User: How does a binder grip a mostly helical surface where acidic and basic side chains sit among hydrophobic ones? The target is a Streptomyces DUF6415 family natural product biosynthesis protein, and the binder is an 88-residue minibinder.

Target: MVDETHATPGVAQKAREPAPAVVVEDVQAAIDRALADREALPRYEDLCRLYVEVRRHADVLLPIVAQRINALNKGTPEWDGKRCRLDLVTHELNQGLGEGLQSAARRVRSLGHTLRWLLDASGQSAPEGDRW

Starting binder: MSDEDLEPYNMRVIIQNGDQKIELDVEVYGRDDDRRFFEERAEDIVEMFAKVFLEHYEADEDPRIRAILSDEDGNQVFVFDELLEDED

Modelled complex:
Amino acid sequence: MVDETHATPGVAQKAREPAPAVVVEDVQAAIDRALADREALPRYEDLCRLYVEVRRHADVLLPIVAQRINALNKGTPEWDGKRCRLDLVTHELNQGLGEGLQSAARRVRSLGHTLRWLLDASGQSAPEGDRW
Amino acid sequence: MSDEDLEPYNMRVIIQNGDQKIELDVEVYGRDDDRRFFEERAEDIVEMFAKVFLEHYEADEDPRIRAILSDEDGNQVFVFDELLEDED
């Protein structure tokens, strides 16, 4: 056995990042921007920026929410409902923005609702009596 | 009769909204000997998918939802296929 794991030379550290902290105010600000009523559609580039920001927060929250749901008693109405929403949310996050300005605007608004739900379901804003 | 654990059964959920199609396999937990429990649970889950879909997507077309719950032998024990909105 000559084959030990080649440590990848020249690859600096970044080997394991610390668990990201959830900054609720930053998540809420992203939610507020995604759900903002606007007189005119934003430019597509602005929607892309907002999408990236919302998706980053969602990526942090999603595993937290999934873990909390998986800890519930399976086969209860609570588990069924939360699992259903998690599945739909996961599908939505895999779709991206779509094409066209109006489609992208609709998806960013939908992602705002998704991020709001993820924040609530994660327990980060109401860690006790988590009725999400 | 005595049952300590619920078992997972597969329900295929398909939501069609114009050109958009969402296909998911979900687990419905239940007991082999409680068909009413399965039917009520499946209906609740389908209604929740409908609600969550309408909250997340603008319905440019009247969306349609179909759900098929299968037993351990692959037989369909629950089928749902309806428009999601206001086709009263």

Advisor: It has to cover nonpolar patches while giving partners to any charges it buries. The structures and binding effects here, however plausible, are computed rather than measured.

User: Each step mutates the best design so far. The binder's Gln20 and Lys21, on its second strand, graze target Gln95 and His91. Would Q20I with K21Q hurt its grip?

Advisor: Yes, predicted binding weakens, and no reliable pose emerges. Such marginal contacts don't explain the loss.

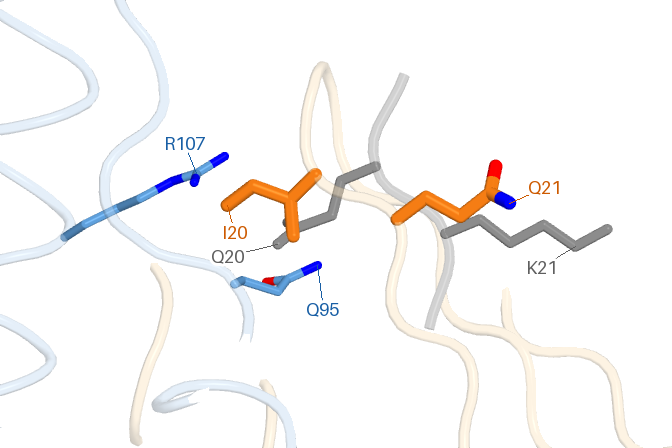
Q20I and K21Q near target Gln95 and Arg107, with old side chains gray, new ones orange and target residues blue. Only one of the repeated predictions is pictured each time, with dashes for its possible hydrogen bonds; the text goes by what most predictions agree on, which may be fewer bonds.

User: On the binder's first helix, Arg41 hydrogen-bonds to the target's Gly75 and Thr76 backbone and pairs with Asp80. Binder Phe53 and Glu58 brush Leu88 and Arg109. True or false: with R41V, F53L and E58T, it binds less well.

Advisor: True, far less well in the prediction, with no dependable pose. Valine cannot make arginine's polar bonds, a plausible cause, though the mutations aren't separated.

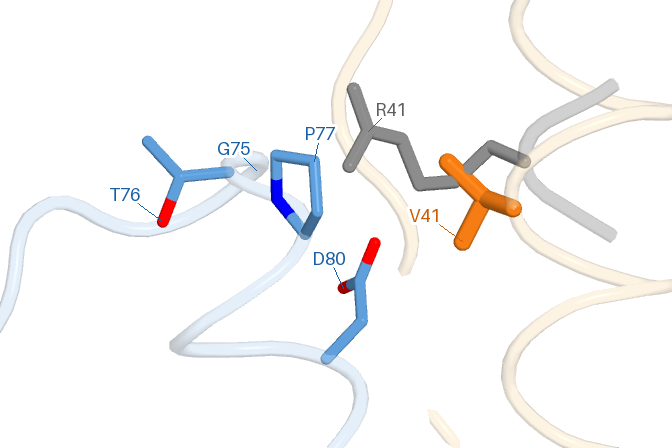
R41V, overlaid on the earlier pose, with target Gly75, Thr76 and Asp80.

User: Evaluate L24M, Y29L and E55I. The binder's strand residue Leu24 rests on target Asp87, Leu88 and His91, its Tyr29 on Lys74 and Trp79, and its helical Glu55 pairs with Arg85.

Advisor: The variant probably underperforms the start, and its placement is uncertain. Losing an aromatic ring beside the tryptophan, or losing the salt bridge, could contribute.

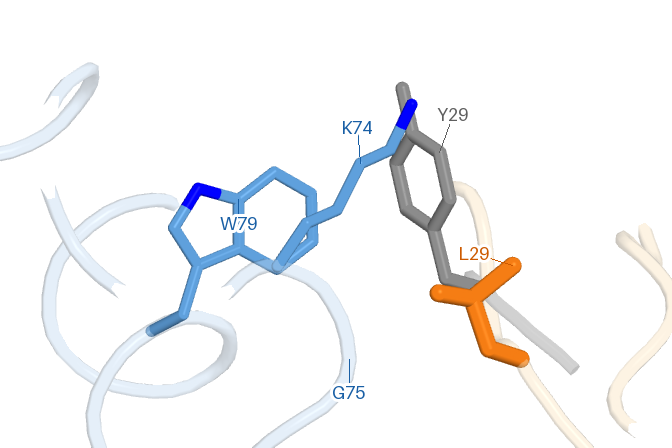
Y29L near target Lys74, Gly75 and Trp79.

User: In the binder's helix, Ile45 meets target Asp80, and Val52 meets Arg85 and Leu88. Would I45H with V52R loosen its hold?

Advisor: Yes, the modelled hold is weaker, with no clear docking. Both mutations replace nonpolar packing groups, and the new arginine may repel target Arg85.

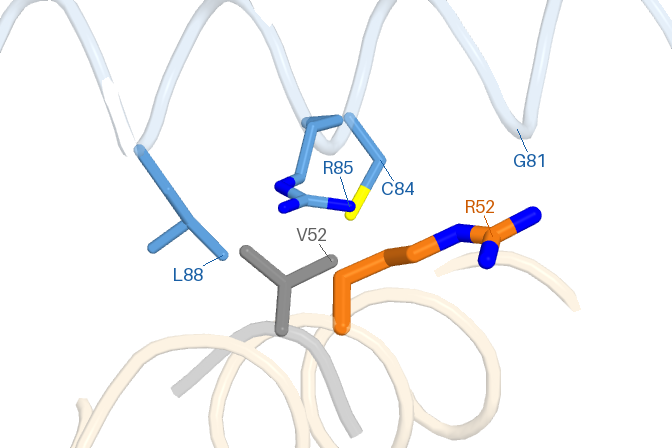
V52R near target Cys84, Arg85 and Leu88.

User: Binder Ile15, on the first strand, skims target Leu88, which Leu24 also covers. True or false: I15L with L24S binds less well.

Advisor: True, as computed, and the pose is unresolved. Serine is probably too small and polar to cover that leucine.

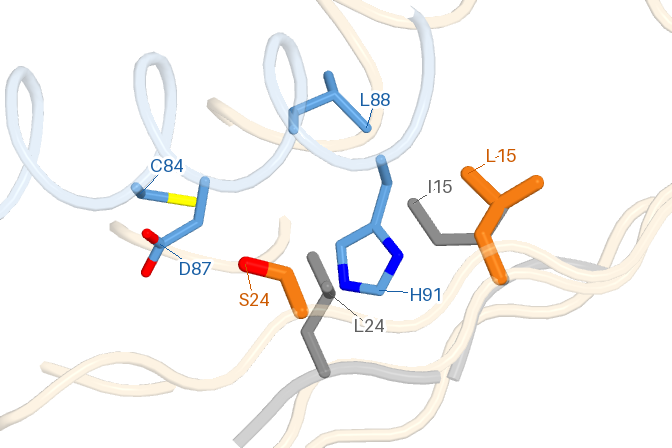
L24S and I15L near target Asp87, Leu88 and His91.

User: Evaluate K21V, R41M and F49W. Binder Lys21 grazes target His91, Arg41 holds Asp80, and helical Phe49 lies against Cys84 and Leu88.

Advisor: They probably underperform the start, giving no trustworthy pose. Methionine is long but uncharged, and tryptophan may crowd the phenylalanine's space.

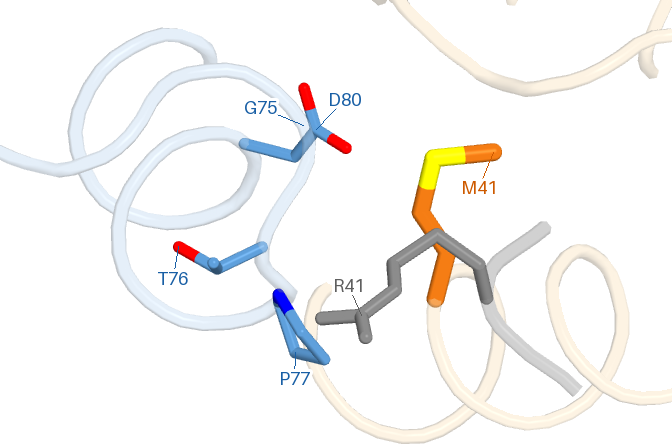
R41M near target Gly75, Thr76 and Asp80.

User: Binder Arg41 and Glu55 form salt bridges with target Asp80 and Arg85. Would R41L with E55D hurt binding?

Advisor: Yes, predicted binding falls sharply, with no settled pose. Leucine removes one bridge, and the shorter aspartate may not reach far enough for the other.

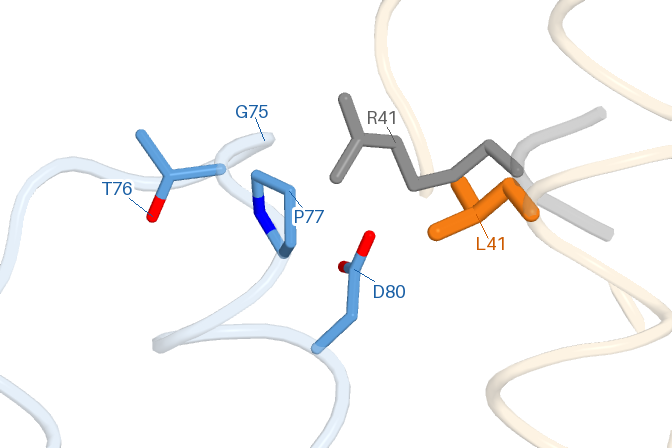
R41L, overlaid on the earlier pose, with target Gly75, Thr76 and Asp80.

User: Binder Val52 sits against target Arg85 and Leu88, while strand residue Glu27 brushes Trp79 and loop residue Tyr57 brushes Glu92, Gln95 and Ser110. True or false: E27A, V52G and Y57R weaken binding.

Advisor: True, and the expected loss is large, leaving the placement unclear. Glycine offers no side chain for packing and may destabilize the helix.

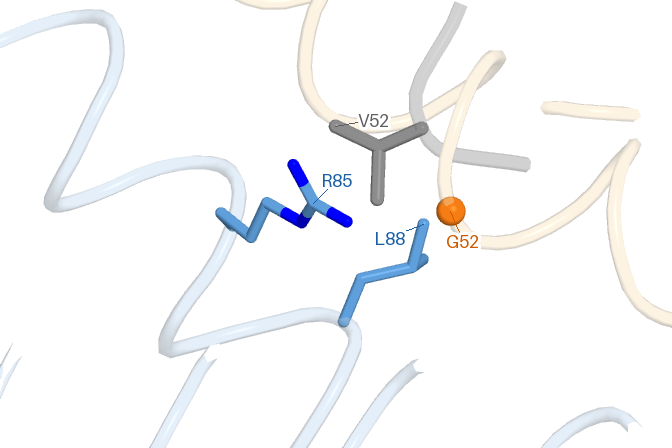
V52G, overlaid on the earlier pose, with target Arg85 and Leu88.

User: Evaluate Y29I with R41T, where the binder's original residues touch the target's Lys74 to Asp80 stretch.

Advisor: The pair probably underperforms the start, without a credible pose. These branched side chains supply neither a flat ring for target Trp79 nor a charge for Asp80, which may explain it.

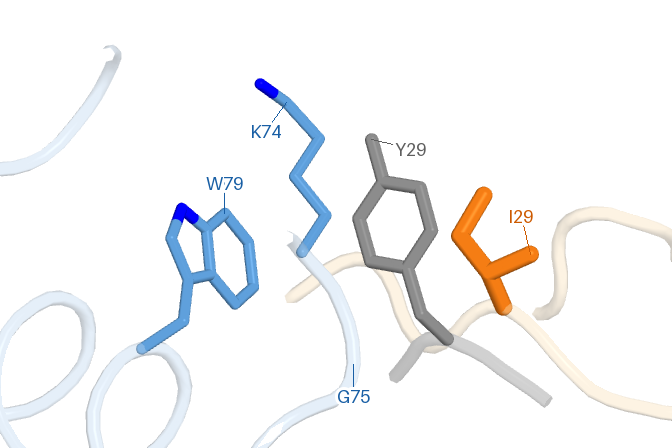
Y29I, overlaid on the earlier pose, with target Lys74 and Trp79.

User: Would E27D, V52F and E58L hurt? Both binder glutamates are peripheral, near target Trp79 and Arg109, while Val52 contacts Arg85 and Leu88.

Advisor: Yes, predicted binding is much weaker, and no pose is convincing. Variants with arginine, glycine and phenylalanine at binder position 52 all lose, suggesting a valine-sized space, though each carries other mutations.

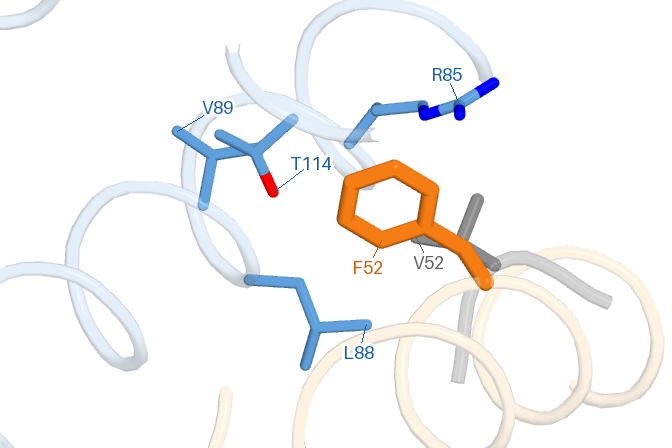
V52F, overlaid on the earlier pose, with target Arg85, Leu88 and Thr114.

User: On the binder's second strand, Leu24 contacts target Asp87, Leu88 and His91, and Val26 just reaches Asp87. True or false: with L24F and V26S, it binds less well.

Advisor: False; it is predicted to bind far better, and becomes the best design so far. Binder Phe24 keeps the same partners, perhaps covering them more fully, while Ser26 touches target Cys84 and hydrogen-bonds to Asp87. Either could drive the gain. Elsewhere, binder His56 gains a hydrogen bond to the target's Ser110 backbone, and Glu55 loses its bridge to Arg85, so that bridge appears dispensable.

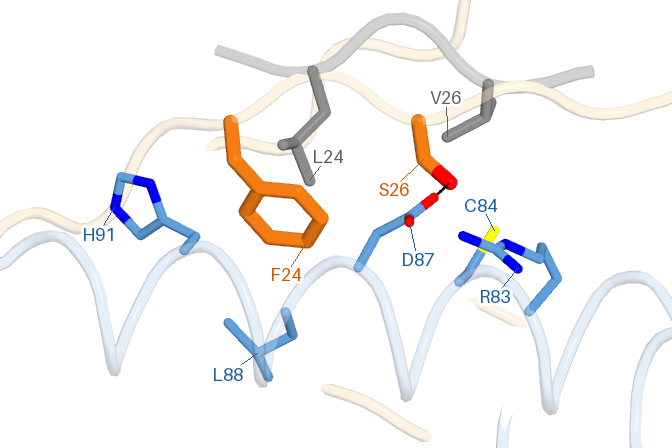
L24F and V26S near target Cys84, Asp87, Leu88 and His91.

User: Evaluate V28K with H56Y. The binder's strand residue Val28 touches target Asp80. Its helical His56 hydrogen-bonds to Ser110 and nestles against His113 and Thr114.

Advisor: This probably underperforms the best design so far by a wide margin. Binder Lys28 adds a hydrogen bond to the target's Asp80 backbone. Tyr56 still touches Ser110 and His113 but loses the hydrogen bonds and the Thr114 contact, perhaps because its longer side chain misplaces the polar group.

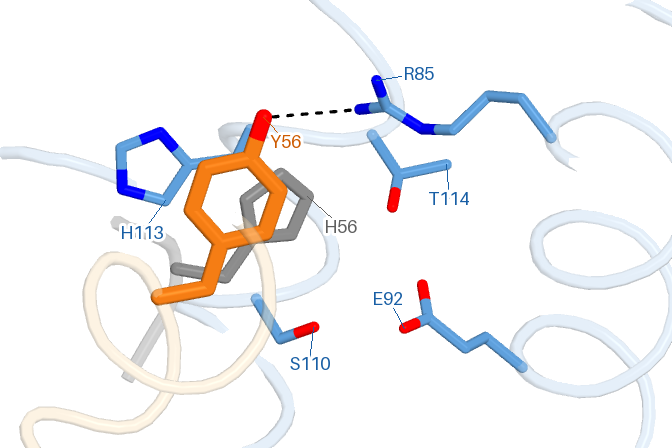
H56Y near target Ser110, His113 and Thr114.

User: Binder Asp25 skims target Asp87, Glu55 now lies against His113 with a backbone hydrogen bond, and Glu58 pairs with Arg109. Would D25Y, E55T and E58M hurt?

Advisor: Yes, computed binding drops steeply, with no reliable pose. Removing acidic groups may reduce attraction to this arginine-rich face.

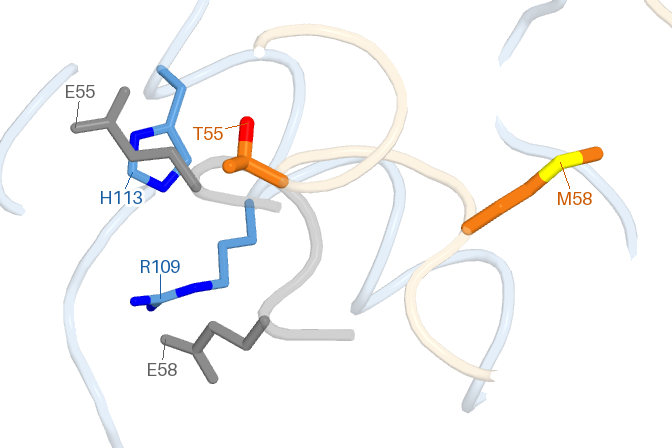
E55T and E58M near target Arg109 and His113.

User: Binder Met48, in the helix, touches target Gly81 and Arg85, Tyr57 touches Arg106 and Ser110, and Leu84 has no lasting contact. True or false: M48V, Y57G and L84F weaken binding.

Advisor: True, according to the prediction. Binder Val48 keeps its partners and Phe84 finds none, but Gly57 loses the tyrosine's contacts. Neighboring His56 also loses its hold on target Thr114 and the Ser110 backbone, so the tyrosine may help position it.

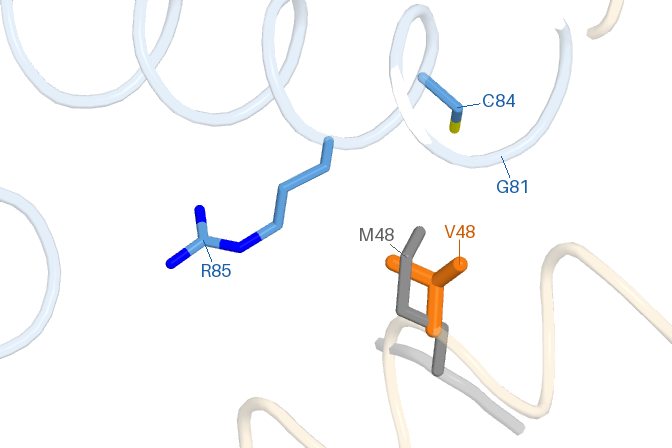
M48V near target Gly81, Cys84 and Arg85.

User: Evaluate E27P, V28I and Y29F. Along the binder's strand, Glu27 grazes target Trp79 and Asp87, Val28 meets Asp80, and Tyr29 meets Lys74 and Trp79.

Advisor: They probably outperform the best design so far, and are carried forward. Binder Pro27 now lies against target Trp79 and Arg83, while Ile28 and Phe29 keep their predecessors' partners. Added nonpolar packing may help, and the tyrosine's hydroxyl seems unnecessary.

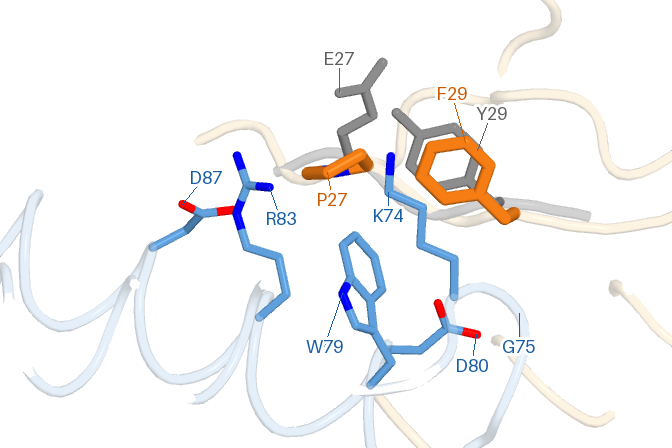
Y29F and E27P near target Lys74, Trp79 and Arg83.

User: Binder Ser26 hydrogen-bonds to target Asp87, Ile28 touches Asp80, and Tyr57 now hydrogen-bonds to Ser110. Would S26N, I28H and Y57S hurt the grip?

Advisor: Yes, the predicted grip is far weaker and the placement uncertain. Asparagine may fit poorly where serine sits, histidine replaces nonpolar packing, and serine lacks tyrosine's reach.

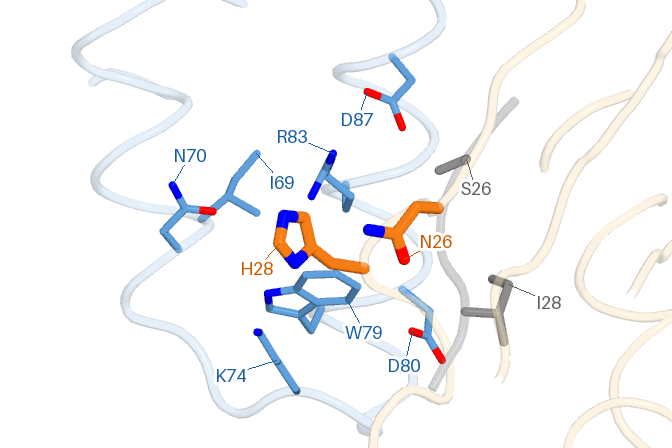
S26N and I28H, overlaid on the earlier pose, with target Asp80, Arg83 and Asp87.

User: Binder Glu55 now touches target His113 and pairs with Arg116, and His56 hydrogen-bonds to Arg85 and Ser110. True or false: E55T with H56Y binds less well.

Advisor: True, much less well as modelled, with no dependable pose. Both variants containing H56Y fare badly, as do both containing E55T, so either mutation could be responsible.

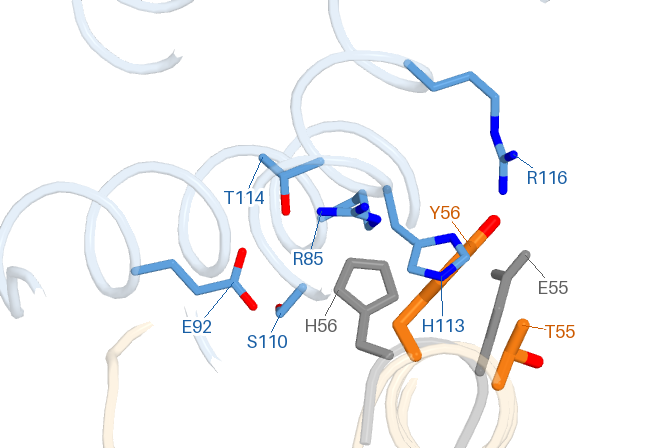
H56Y and E55T, overlaid on the earlier pose, with target Ser110, His113 and Arg116.

User: Evaluate R41K with E58D. Binder Arg41 hydrogen-bonds to the target's Gly75 backbone, touches Pro77 and pairs with Asp80. Glu58 currently has no stable contact.

Advisor: The pair probably outperforms the best design so far, and is kept. Binder Lys41 preserves the hydrogen bond and salt bridge, unlike the uncharged replacements, which suggests that positive charge matters here. Asp58 finds no steady partner. Elsewhere, binder Asp19 pairs with target Arg106 and Pro27 trades packing on Arg83 for a backbone hydrogen bond, while Leu6 leaves Gly75. The source of the gain is unclear.

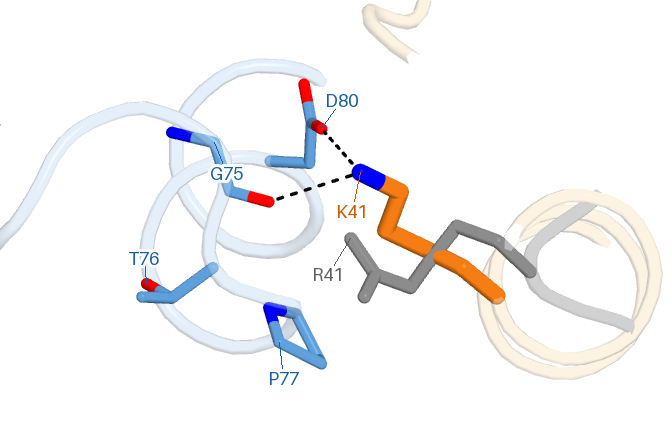
R41K near target Gly75, Pro77 and Asp80.

User: Binder Phe29 rests on target Trp79 and Arg83, while helical Asp44 and loop residue Asp60 have no lasting contacts. Would F29Y, D44S and D60E hurt?

Advisor: No, they improve predicted binding and are kept. The restored binder Tyr29 retains both partners and adds a backbone hydrogen bond with target Asp80, and Leu6 regains Gly75. Ser44 and Glu60 stay off the interface. A backbone bond needs no hydroxyl, so a subtle repositioning may be responsible.

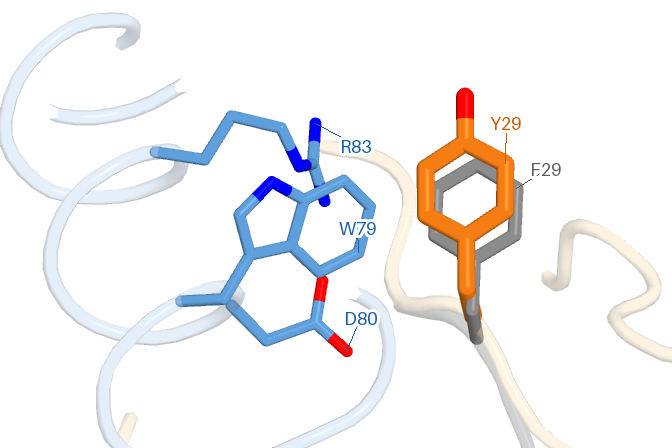
F29Y near target Trp79, Asp80 and Arg83.

User: Which design is best overall, and what does this target want?

Advisor: The best carries L24F, V26S, E27P, V28I, R41K, D44S, E58D and D60E. It has a confidently modelled interface and is predicted to bind far better than the start.

Final binder: MSDEDLEPYNMRVIIQNGDQKIEFDSPIYGRDDDRRFFEEKAESIVEMFAKVFLEHYDAEEDPRIRAILSDEDGNQVFVFDELLEDED

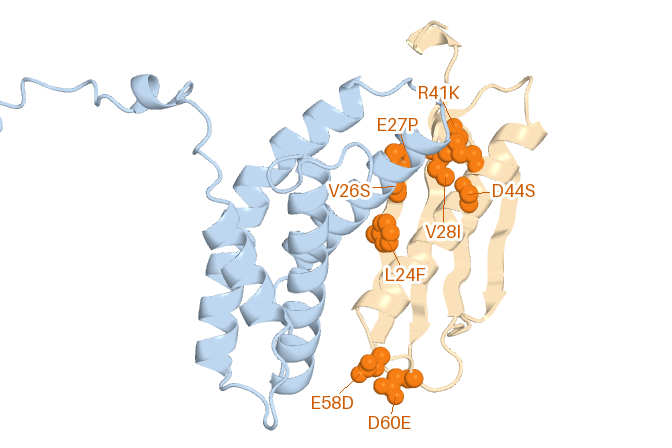
The final complex, with the target pale blue, the binder pale orange and side chains that differ from the start as orange spheres.

Along the binder's strand, the predictions favor Phe24 over target Leu88 and His91, a small hydrogen-bond donor at 26 for Asp87, proline at 27 beside Arg83, and an aromatic ring at 29 against Trp79. In the binder's helix, they favor a positive charge at 41 for target Asp80 and the Gly75 backbone, with nonpolar Ile45, Met48, Phe49 and a compact Val52 covering Gly81, Cys84, Arg85 and Leu88. Around the helix's end, they favor binder Glu55 beside target His113, His56 and Tyr57 hydrogen-bonding to Ser110, and an acid at 58, which pairs with Arg109 in the final model.

They disfavor binder variants that neutralize position 41, remove the ring at 29 or 57, resize Val52, or replace Glu55 or His56. Because mutations always come in groups, each single-position preference remains an inference.